Side-chain replacements in a minibinder directed against the neck protein

The target was the neck protein, with the sequence: MTTMLEIITKYCAVYVDDIRLQELSTANQALYARRMSNYFIPAISLFTIPTEMIEFLNGTAENPKLVLPKVDSAEYTTEKDETANFTIELGEEYIGYELFNASIKTFDKFGNAYVTPIEIATYDAETGIITIEVMTGETVKSGTIFEFDFYLDGYFVNTLTAQMQNILGICFQIVWQDRFNSDWLSNVSKVEDKSFSEQNRANKMRADTERLDSLRRKLAGEMRRFEQNAYYNQTIPSGNRLKI

The starting binder had the sequence: SKLSEKLKQTVNAINQLLYKRFKEESRDLIKKLNKIFKEIINSKDDEEIIEKIKEIVKYIKKFLEENLGPGSSDFKKFIFVIYFLLFDVLEER

In silico complex, binder last:
């Protein structure tokens, strides 16, 4: 078994994790990993050489080998005033999840709802128990609504070698470069008062194309090298029946 | 819906980052952002949604300029993270 978070943190983040994203990865690694999975999942389809890797990574309909990550949310409303630390049990379905957002919903005297992030929630993934800290002299009133967001990591059923994980890292860089970096200026311009000039946009597009071409050549080379190493270590006929 | 879940999670992520860095100084901003996000959820007009997201970005930028300094390295890093989190919402539109 090989988790997506393992691959993302070891082989994807080092290639795209620059100082601008350091704030997010430091503040909430699970949220960072969840967002990076949007680029990792499409990247899996780029690892096609040797062709045996397609079934090795994905499996078949009868025997799937790829389990996608899940995001889920839960609510809890207090039933009494709490003046000391207390626990919230959400059930067995959240065991193994990581908590990545916690907040409370409060209401003013006009009924307007306000959602405030909290840092007083600690989650134990092995038990499924949330602990809420209540400082001396403070009270969590009855009827307080807590909101929690959970992330369950995806994984490959098969154990992937470091070389396979590195190739997936290159696949990830291609998707990241193609989707995020190429579309960045268009999406930012929708909500900005022109932070970039058109000349800077043209220069960025040229640099992005050159980087993407380089990454595609690197991917092809690494997949070919991986296939050649597999043939060298096995006695197989020339063709497409390679045991991974 | 999937878009509604993405938007809710994006709002919570932005608010969590603001509160973790700025604590009580960000309280009024977070309240203002929550109101605007509720208006976005209830809207079916794409132009209105884009204008509301522009408003969110303006409020965040003003707050960050006041607290980190205009053009500072910390300001640039933080605003980039805000755009990164908004990217999924903008892509759906």
């Amino acid at each position: 078994m090989t988790t997506m978070l393992e691959i993302i943190t070891k082989y994807c983040a080092v290639y795209v994790d620059d100082i601008r994203l350091q704030e997010l990865s430091t503040a909430n690694q699970a949220l960072y990993a969840r967002r990076m999975s949007n680029y990792f999942i499409p990247a899996i389809s780029l690892f096609t050489i040797p062709t045996e890797m397609i079934e090795f990574l994905n499996g078949t309909a009868e025997n799937p080998k790829l389990v996608l990550p899940k995001v889920d949310s839960a609510e809890y409303t207090t039933e009494k005033d709490e003046t000391a630390n207390f626990t919230i049990e959400l059930g067995e379905e959240y065991i193994g999840y990581e908590l990545f957002n916690a907040s409370i919903k409060t209401f003013d005297k006009f009924g307007n709802a306000y959602v405030t992030p909290i840092e007083i929630a600690t989650y134990d993934a092995e038990t499924g128990i949330i602990t809420i800290e209540v400082m001396t002299g403070e009270t969590v009133k009855s009827g307080t609504i807590f909101e929690f967001d959970f992330y369950l990591d995806g994984y490959f059923v098969n154990t992937l070698t470091a070389q396979m994980q590195n190739i997936l890292g290159i696949c990830f860089q291609i998707v990241w470069q193609d989707r995020f970096n190429s579309d960045w200026l268009s999406n930012v311009s929708k909500v900005e008062d022109k932070s970039f000039s058109e000349q800077n946009r043209a220069n960025k597009m040229r640099a992005d194309t050159e980087r993407l071409d380089s990454l595609r050549r690197k991917l092809a080379g690494e997949m070919r090298r991986f296939e050649q190493n597999a043939y060298y270590n096995q006695t197989i006929p020339s063709g497409n029946r390679l045991k991974i | 819906s999937k878009l509604s879940e993405k938007l809710k999670q994006t709002v919570n992520a932005i608010n969590q980052l603001l509160y973790k860095r700025f604590k009580e100084e960000s309280r009024d901003l977070i309240k203002k952002l929550n109101k605007i996000f509720k208006e976005i959820i209830n809207s079916k007009d794409d132009e209105e949604i884009i204008e509301k997201i522009k408003e969110i970005v303006k409020y965040i930028k003003k707050f960050l300029e006041e607290n980190l300094g205009p053009g500072s390295s910390d300001f640039k890093k933080f605003i980039f993270v805000i755009y990164f989190l908004l990217f999924d919402v903008l892509e759906e539109r």

All structures and binding outcomes were predicted by computation, and none was measured.

The first candidate, carrying p.Asn34Tyr and p.Phe87Gln, showed a loss of predicted affinity against the starting binder, the initial reference. Binder Asn34 (helix 2) had hydrogen-bonded to the backbone of target Val115, and Phe87 (helix 4) had rested against target Phe180, Asp183 and Asn187. The candidate could not be placed reliably on the target, so its contacts explained nothing further.

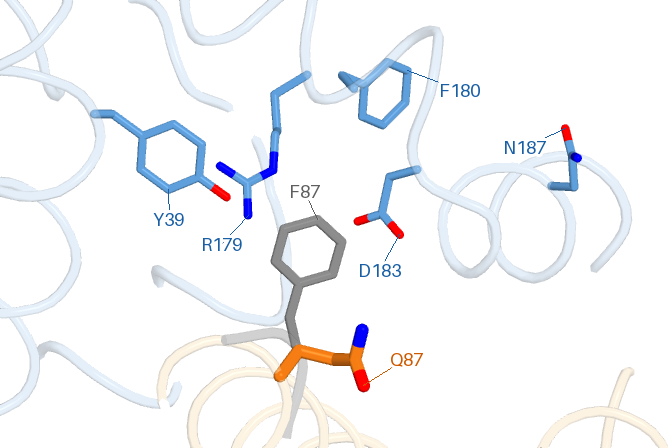
Binder p.Phe87Gln near target Phe180, Asp183 and Asn187, with the old side chain gray, the new one orange and target residues blue. Throughout, dashed lines are the polar contacts of just the one model drawn; the description keeps to bonds found in a majority of the models.

The candidate combining p.Leu17Ile and p.Tyr83Glu underperformed the reference in predicted binding. Binder Leu17 (helix 1) had touched target Leu24, while Tyr83 (helix 4) had covered target Trp184 and Val188 and hydrogen-bonded to Glu192. The modeled arrangement was again uncertain, although a carboxylate would plausibly suit neither those hydrophobic residues nor their acidic neighbor.

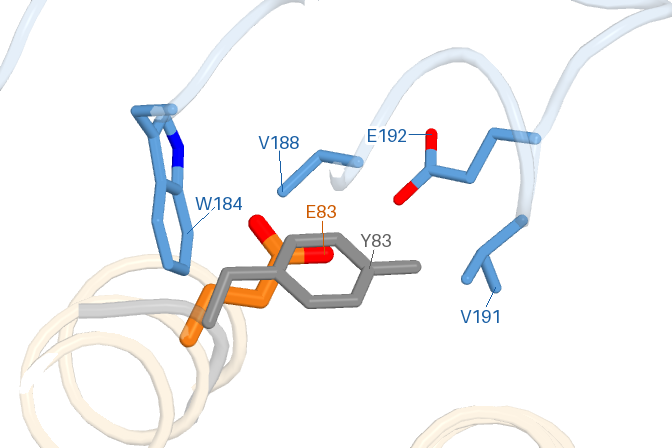
Binder p.Tyr83Glu near target Trp184, Val188 and Glu192.

The effect of p.Lys77Arg with p.Phe80Asn, both in helix 4, was to leave predicted affinity about unchanged. Binder Arg77 met target Ile19 as lysine had. The smaller Asn80 retained target Arg20 and Trp184 but gave up Leu21 and Phe180. A new contact between binder Val81 and target Glu23 may have partly compensated. The reference was kept.

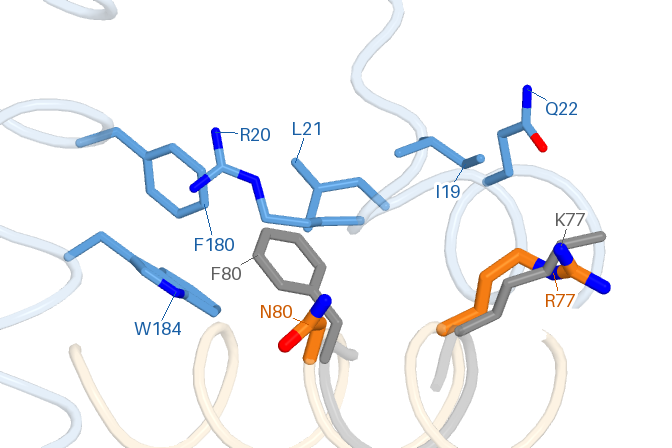
Binder p.Phe80Asn and p.Lys77Arg near target Ile19, Arg20, Leu21, Phe180 and Trp184.

Introducing p.Asn15Ser and p.Lys54Arg gave much tighter predicted binding, and this candidate became the reference. Binder Ser15 (helix 1) preserved the contact with target Pro117. In helix 3, Lys54 had contacted only target Val191, whereas Arg54 also reached Asp193 and hydrogen-bonded to the Lys190 backbone, as suits a long side chain rich in donors. Binder Gln16 also exchanged its bond to target Asn28 for one to the Ala102 backbone. Either replacement could have driven the gain.

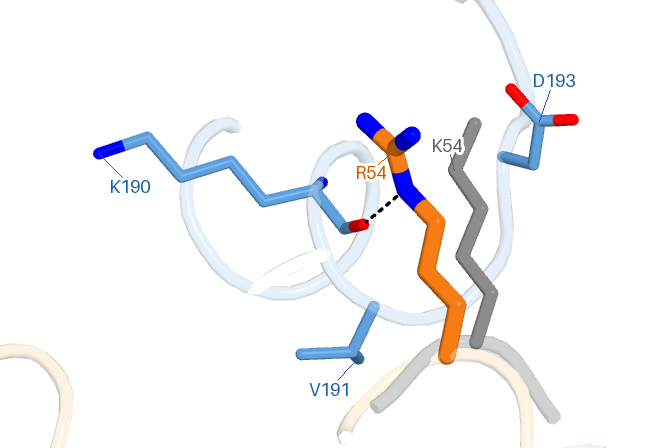
Binder p.Lys54Arg near target Lys190, Val191 and Asp193.

Modeling suggested that, upon p.Ala13Asn and p.Lys38Asn, the binder gained affinity, and both replacements were carried forward in the new reference. Binder Asn13 (helix 1) kept alanine's contact with target Leu31 and added a hydrogen bond to Asn101. Binder Lys38 (helix 2) had only grazed target Ala113, but asparagine bonded to that residue's backbone and lay against Asn112. Short amides appeared to suit these polar groups on the target's strands, though their contributions were not separated.

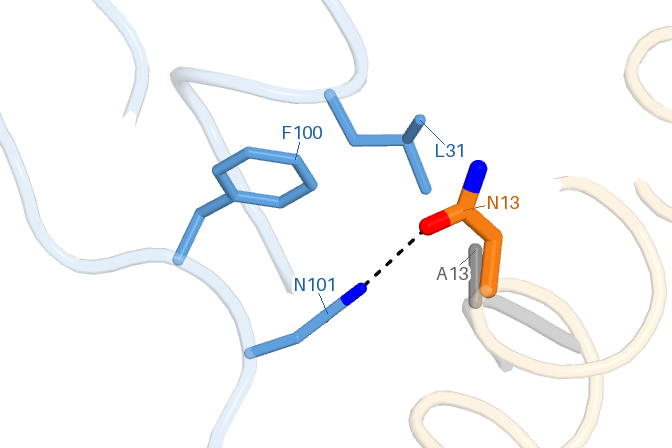
Binder p.Ala13Asn near target Leu31 and Asn101.

Predicted binding under p.Lys23Glu and p.Asn34Tyr was severely impaired. Reversing the charge at binder loop position 23 abolished the salt bridge to target Glu119. Binder Tyr34 lay against target Tyr114 and Val115 but lacked asparagine's backbone hydrogen bond. Both candidates containing this tyrosine had fared worse, suggesting that bulk could not replace the bond, although each carried another replacement.

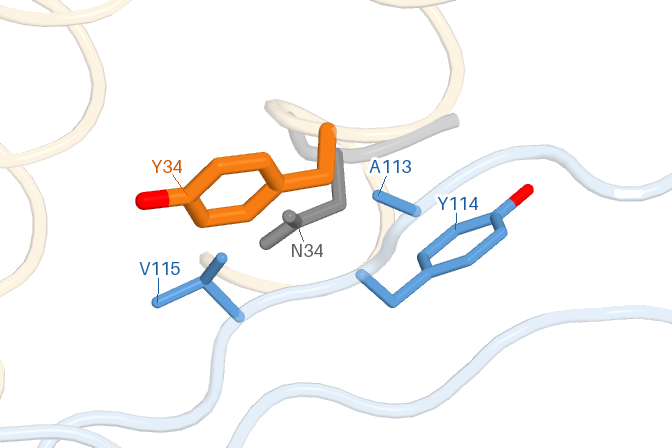
Binder p.Asn34Tyr near target Tyr114 and Val115.

The candidate with p.Lys77Arg and p.Phe87Tyr showed approximate parity in predicted affinity and was not adopted. Binder Arg77 maintained the salt bridge to target Glu23. Tyr87 stayed against target Trp184 and Asn187, left Val188, reached Phe180 and hydrogen-bonded to the Arg179 backbone. Losses nearby, including the salt bridge from binder Asp88 to target Arg34, may have offset these additions.

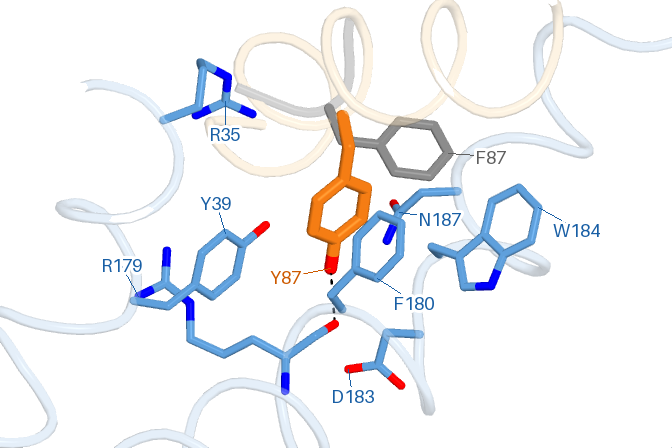
Binder p.Phe87Tyr near target Arg179, Phe180, Trp184 and Asn187.

The pair p.Lys31His and p.Lys77Glu roughly matched the reference in the predictions and did not displace it. Binder His31 (helix 2) rested on target Tyr114, as lysine had. Binder Glu77 traded the salt bridge with target Glu23 for a close approach of like charges. That this was tolerated suggested the bridge contributed little.

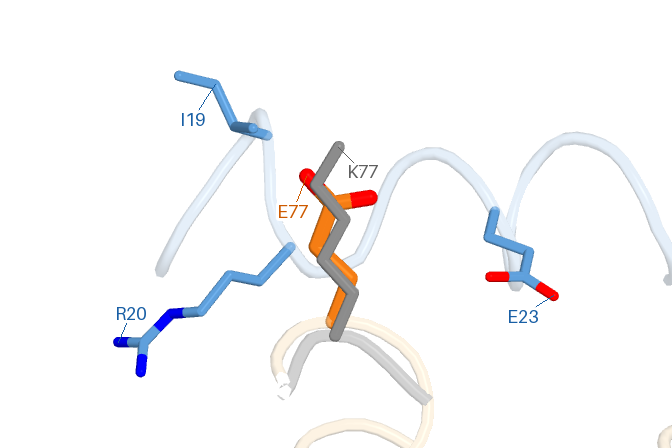
Binder p.Lys77Glu near target Ile19, Arg20 and Glu23.

Together, p.Phe84His and p.Leu85Tyr, both in helix 4, lowered predicted affinity sharply. Binder Phe84 had occupied a largely hydrophobic site formed by target Leu21, Leu24, Arg35, Trp176 and Phe180. The smaller, more polar histidine added a hydrogen bond to target Arg35 and touched Trp184, but lost both leucines and Phe180. Binder Tyr85 kept target Leu31 while shifting from Arg35 to Leu24. Poorer filling of the hydrophobic site was a plausible, unisolated cause.

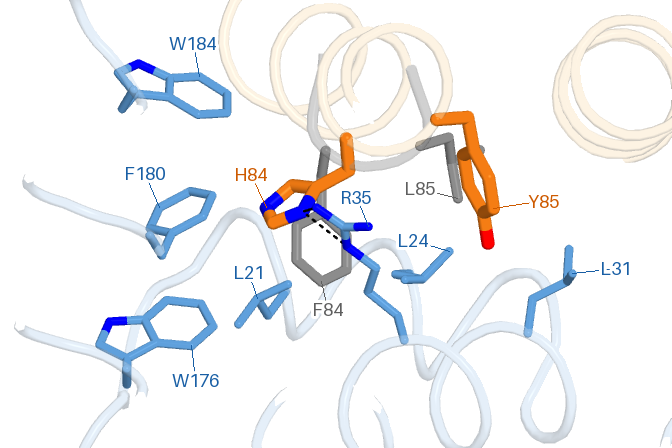
Binder p.Phe84His and p.Leu85Tyr near target Leu21, Leu24, Leu31, Arg35, Trp176 and Phe180.

When p.Lys77Arg and p.Glu91Phe were introduced, predicted binding held about steady, and the reference stood. Binder Arg77 lay against target Ile19, Arg20 and Glu23, without the salt bridge. Glu91 (helix 4) had hydrogen-bonded to target Tyr39 and paired with Arg179, whereas phenylalanine settled against target Asn187 and Lys190. The new packing may have balanced the lost polar interactions.

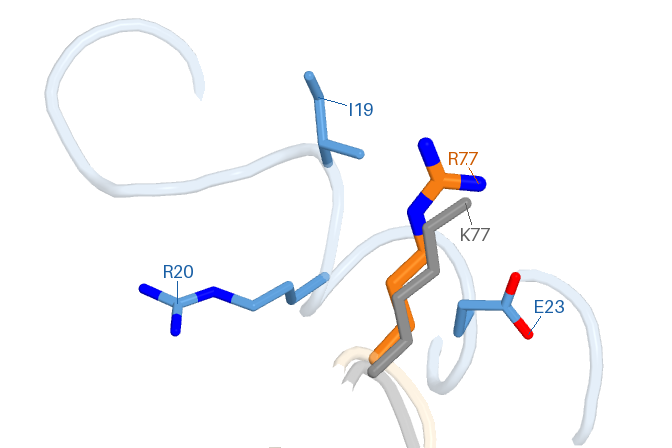
Binder p.Lys77Arg near target Ile19, Arg20 and Glu23.

Modeling indicated that the binder roughly retained its affinity upon p.Lys35Arg and p.Leu85Glu, and neither was carried forward. In binder helix 2, arginine preserved lysine's contact with target Tyr114. Binder Glu85 still touched target Leu31 and turned leucine's packing against target Arg35 into a salt bridge. However, binder Asp88 lost its hydrogen bond to target Asn38, so polar contacts seemed redistributed rather than strengthened.

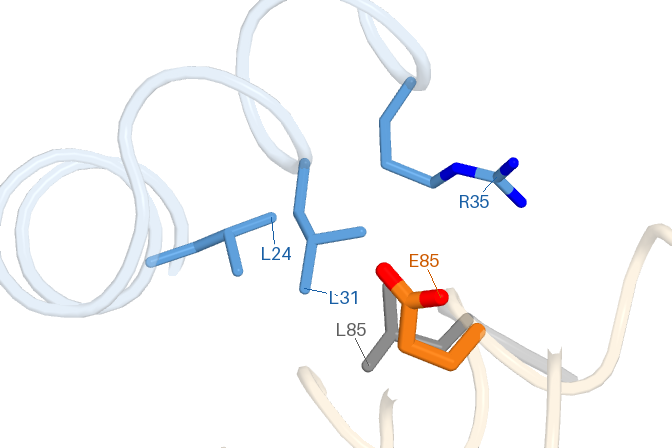
Binder p.Leu85Glu near target Leu31 and Arg35.

With p.Phe80Gln and p.Phe87Tyr, predicted binding was impaired. Binder Gln80 kept only target Arg20, losing Leu21, Phe180 and Trp184, while Tyr87 again bonded to the target Arg179 backbone. The earlier tolerance of Tyr87 cast suspicion on the glutamine. Yet asparagine at binder position 80 had been accepted in the starting background, where it retained target Trp184, so that contact may have mattered more than aromaticity itself.

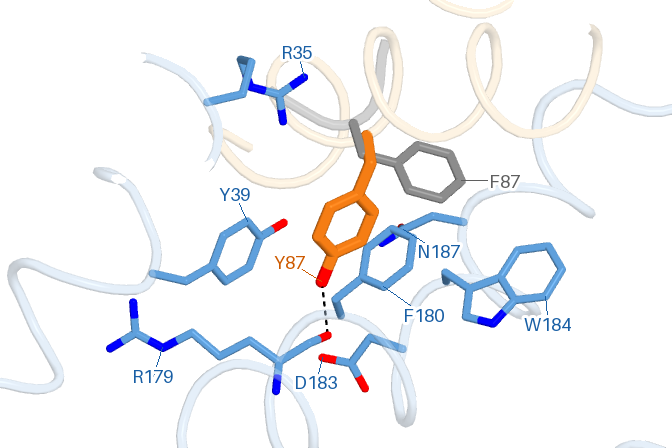
Binder p.Phe87Tyr near target Arg179, Phe180, Asp183, Trp184 and Asn187.

The candidate bearing p.Ile50Val and p.Leu85Tyr showed a loss of predicted affinity. Shortening binder Ile50 (helix 3) removed a marginal contact with target Lys190. Binder Tyr85 kept target Leu31 and Arg35, reached Leu24 and hydrogen-bonded to the Leu31 backbone. These additions did not explain the decline, but binder Leu17 lost target Leu24 and binder Asp88 lost target Arg34. The large ring may have disturbed its neighbors.

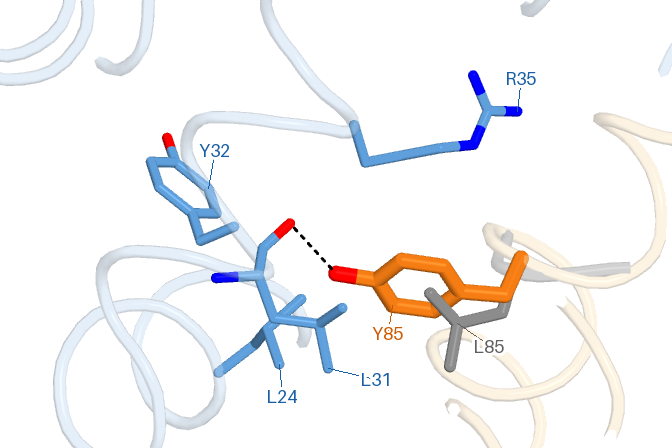
Binder p.Leu85Tyr near target Leu24, Leu31 and Arg35.

The combination of p.Asn38Asp and p.Glu91Arg fell far below the reference in predicted binding. Aspartate at binder position 38, lacking the amide donor, lost target Asn112 and the backbone bond to Ala113. Binder Arg91 abandoned target Tyr39 and Arg179 for a salt bridge with Asp183. Since phenylalanine had shed the same partners without evident cost, the lost amide or the added positive charge seemed likelier causes.

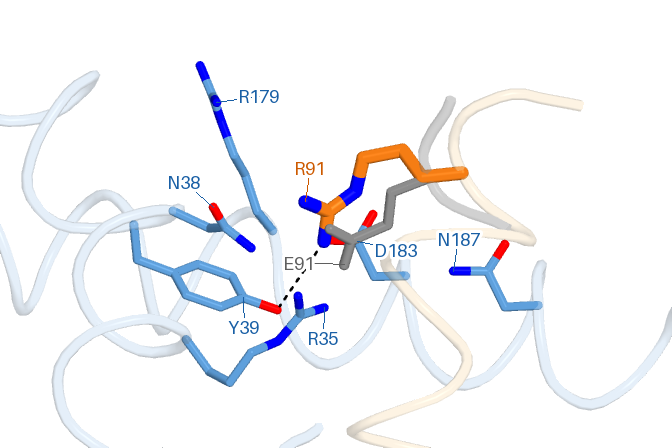
Binder p.Glu91Arg near target Tyr39, Arg179 and Asp183.

The effect of p.Gln16Arg with p.Leu90Gln was a large reduction in predicted affinity. Binder Gln16 (helix 1) had hydrogen-bonded to target Ser103 and the Ala102 backbone while contacting Asn101 and Pro117. Arginine kept only Asn101 among these and bonded to the target Phe100 backbone instead, and binder Asn13 lost its bond to target Asn101. Binder Gln90 (helix 4) relinquished leucine's contact with target Asn187. Disruption of the amide network, the lost packing, or both could have been responsible.

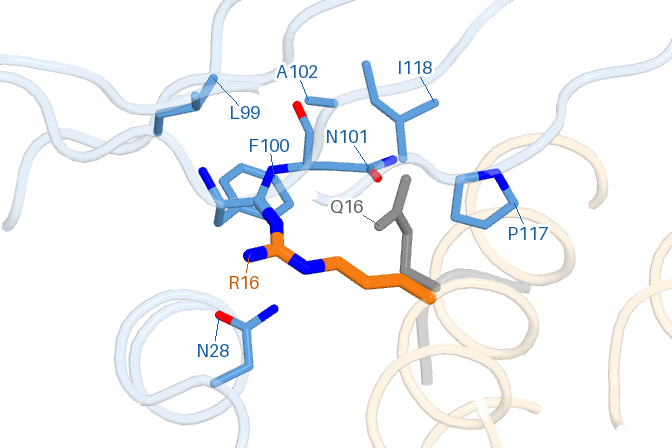
Binder p.Gln16Arg near target Phe100, Asn101, Ala102 and Pro117.

The best design overall carried p.Ala13Asn, p.Asn15Ser, p.Lys38Asn and p.Lys54Arg. It had a confidently modeled interface and was predicted to bind far better than the starting binder.

Its sequence was: SKLSEKLKQTVNNISQLLYKRFKEESRDLIKKLNKIFNEIINSKDDEEIIEKIREIVKYIKKFLEENLGPGSSDFKKFIFVIYFLLFDVLEER

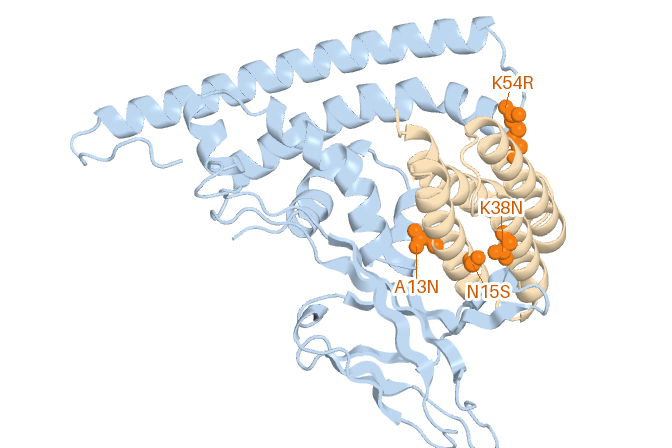
The whole final complex, with the target pale blue, the binder pale orange and side chains differing from the start as orange spheres.

Although paired replacements left individual contributions uncertain, the predictions favored aromatic side chains at binder positions 83, 84 and 87, and less strictly 80, against the hydrophobic surface around target Leu21, Trp176, Phe180 and Trp184. Along the target's strands, they favored neutral amides at binder positions 13, 16, 34 and 38, bonding to target Asn101, Ala102, Ser103, Ala113 and Val115. The preferred design also placed binder Arg54, introduced alongside Ser15, against target Lys190 to Asp193, and kept binder Lys23 opposite target Glu119 and binder Asp88 opposite target Arg34 and Arg35. Binder positions 31, 35 and especially 77 tolerated the changes tried.

The predictions disfavored candidates with tyrosine at binder position 34 or 85, a charged residue at 16 or 38, reversed charge at 23 or 91, glutamate at 83, histidine at 84, or glutamine at 80, 87 or 90. Overall, they favored keeping the hydrophobic surface covered while matching the surrounding backbone groups with well-placed hydrogen-bond donors.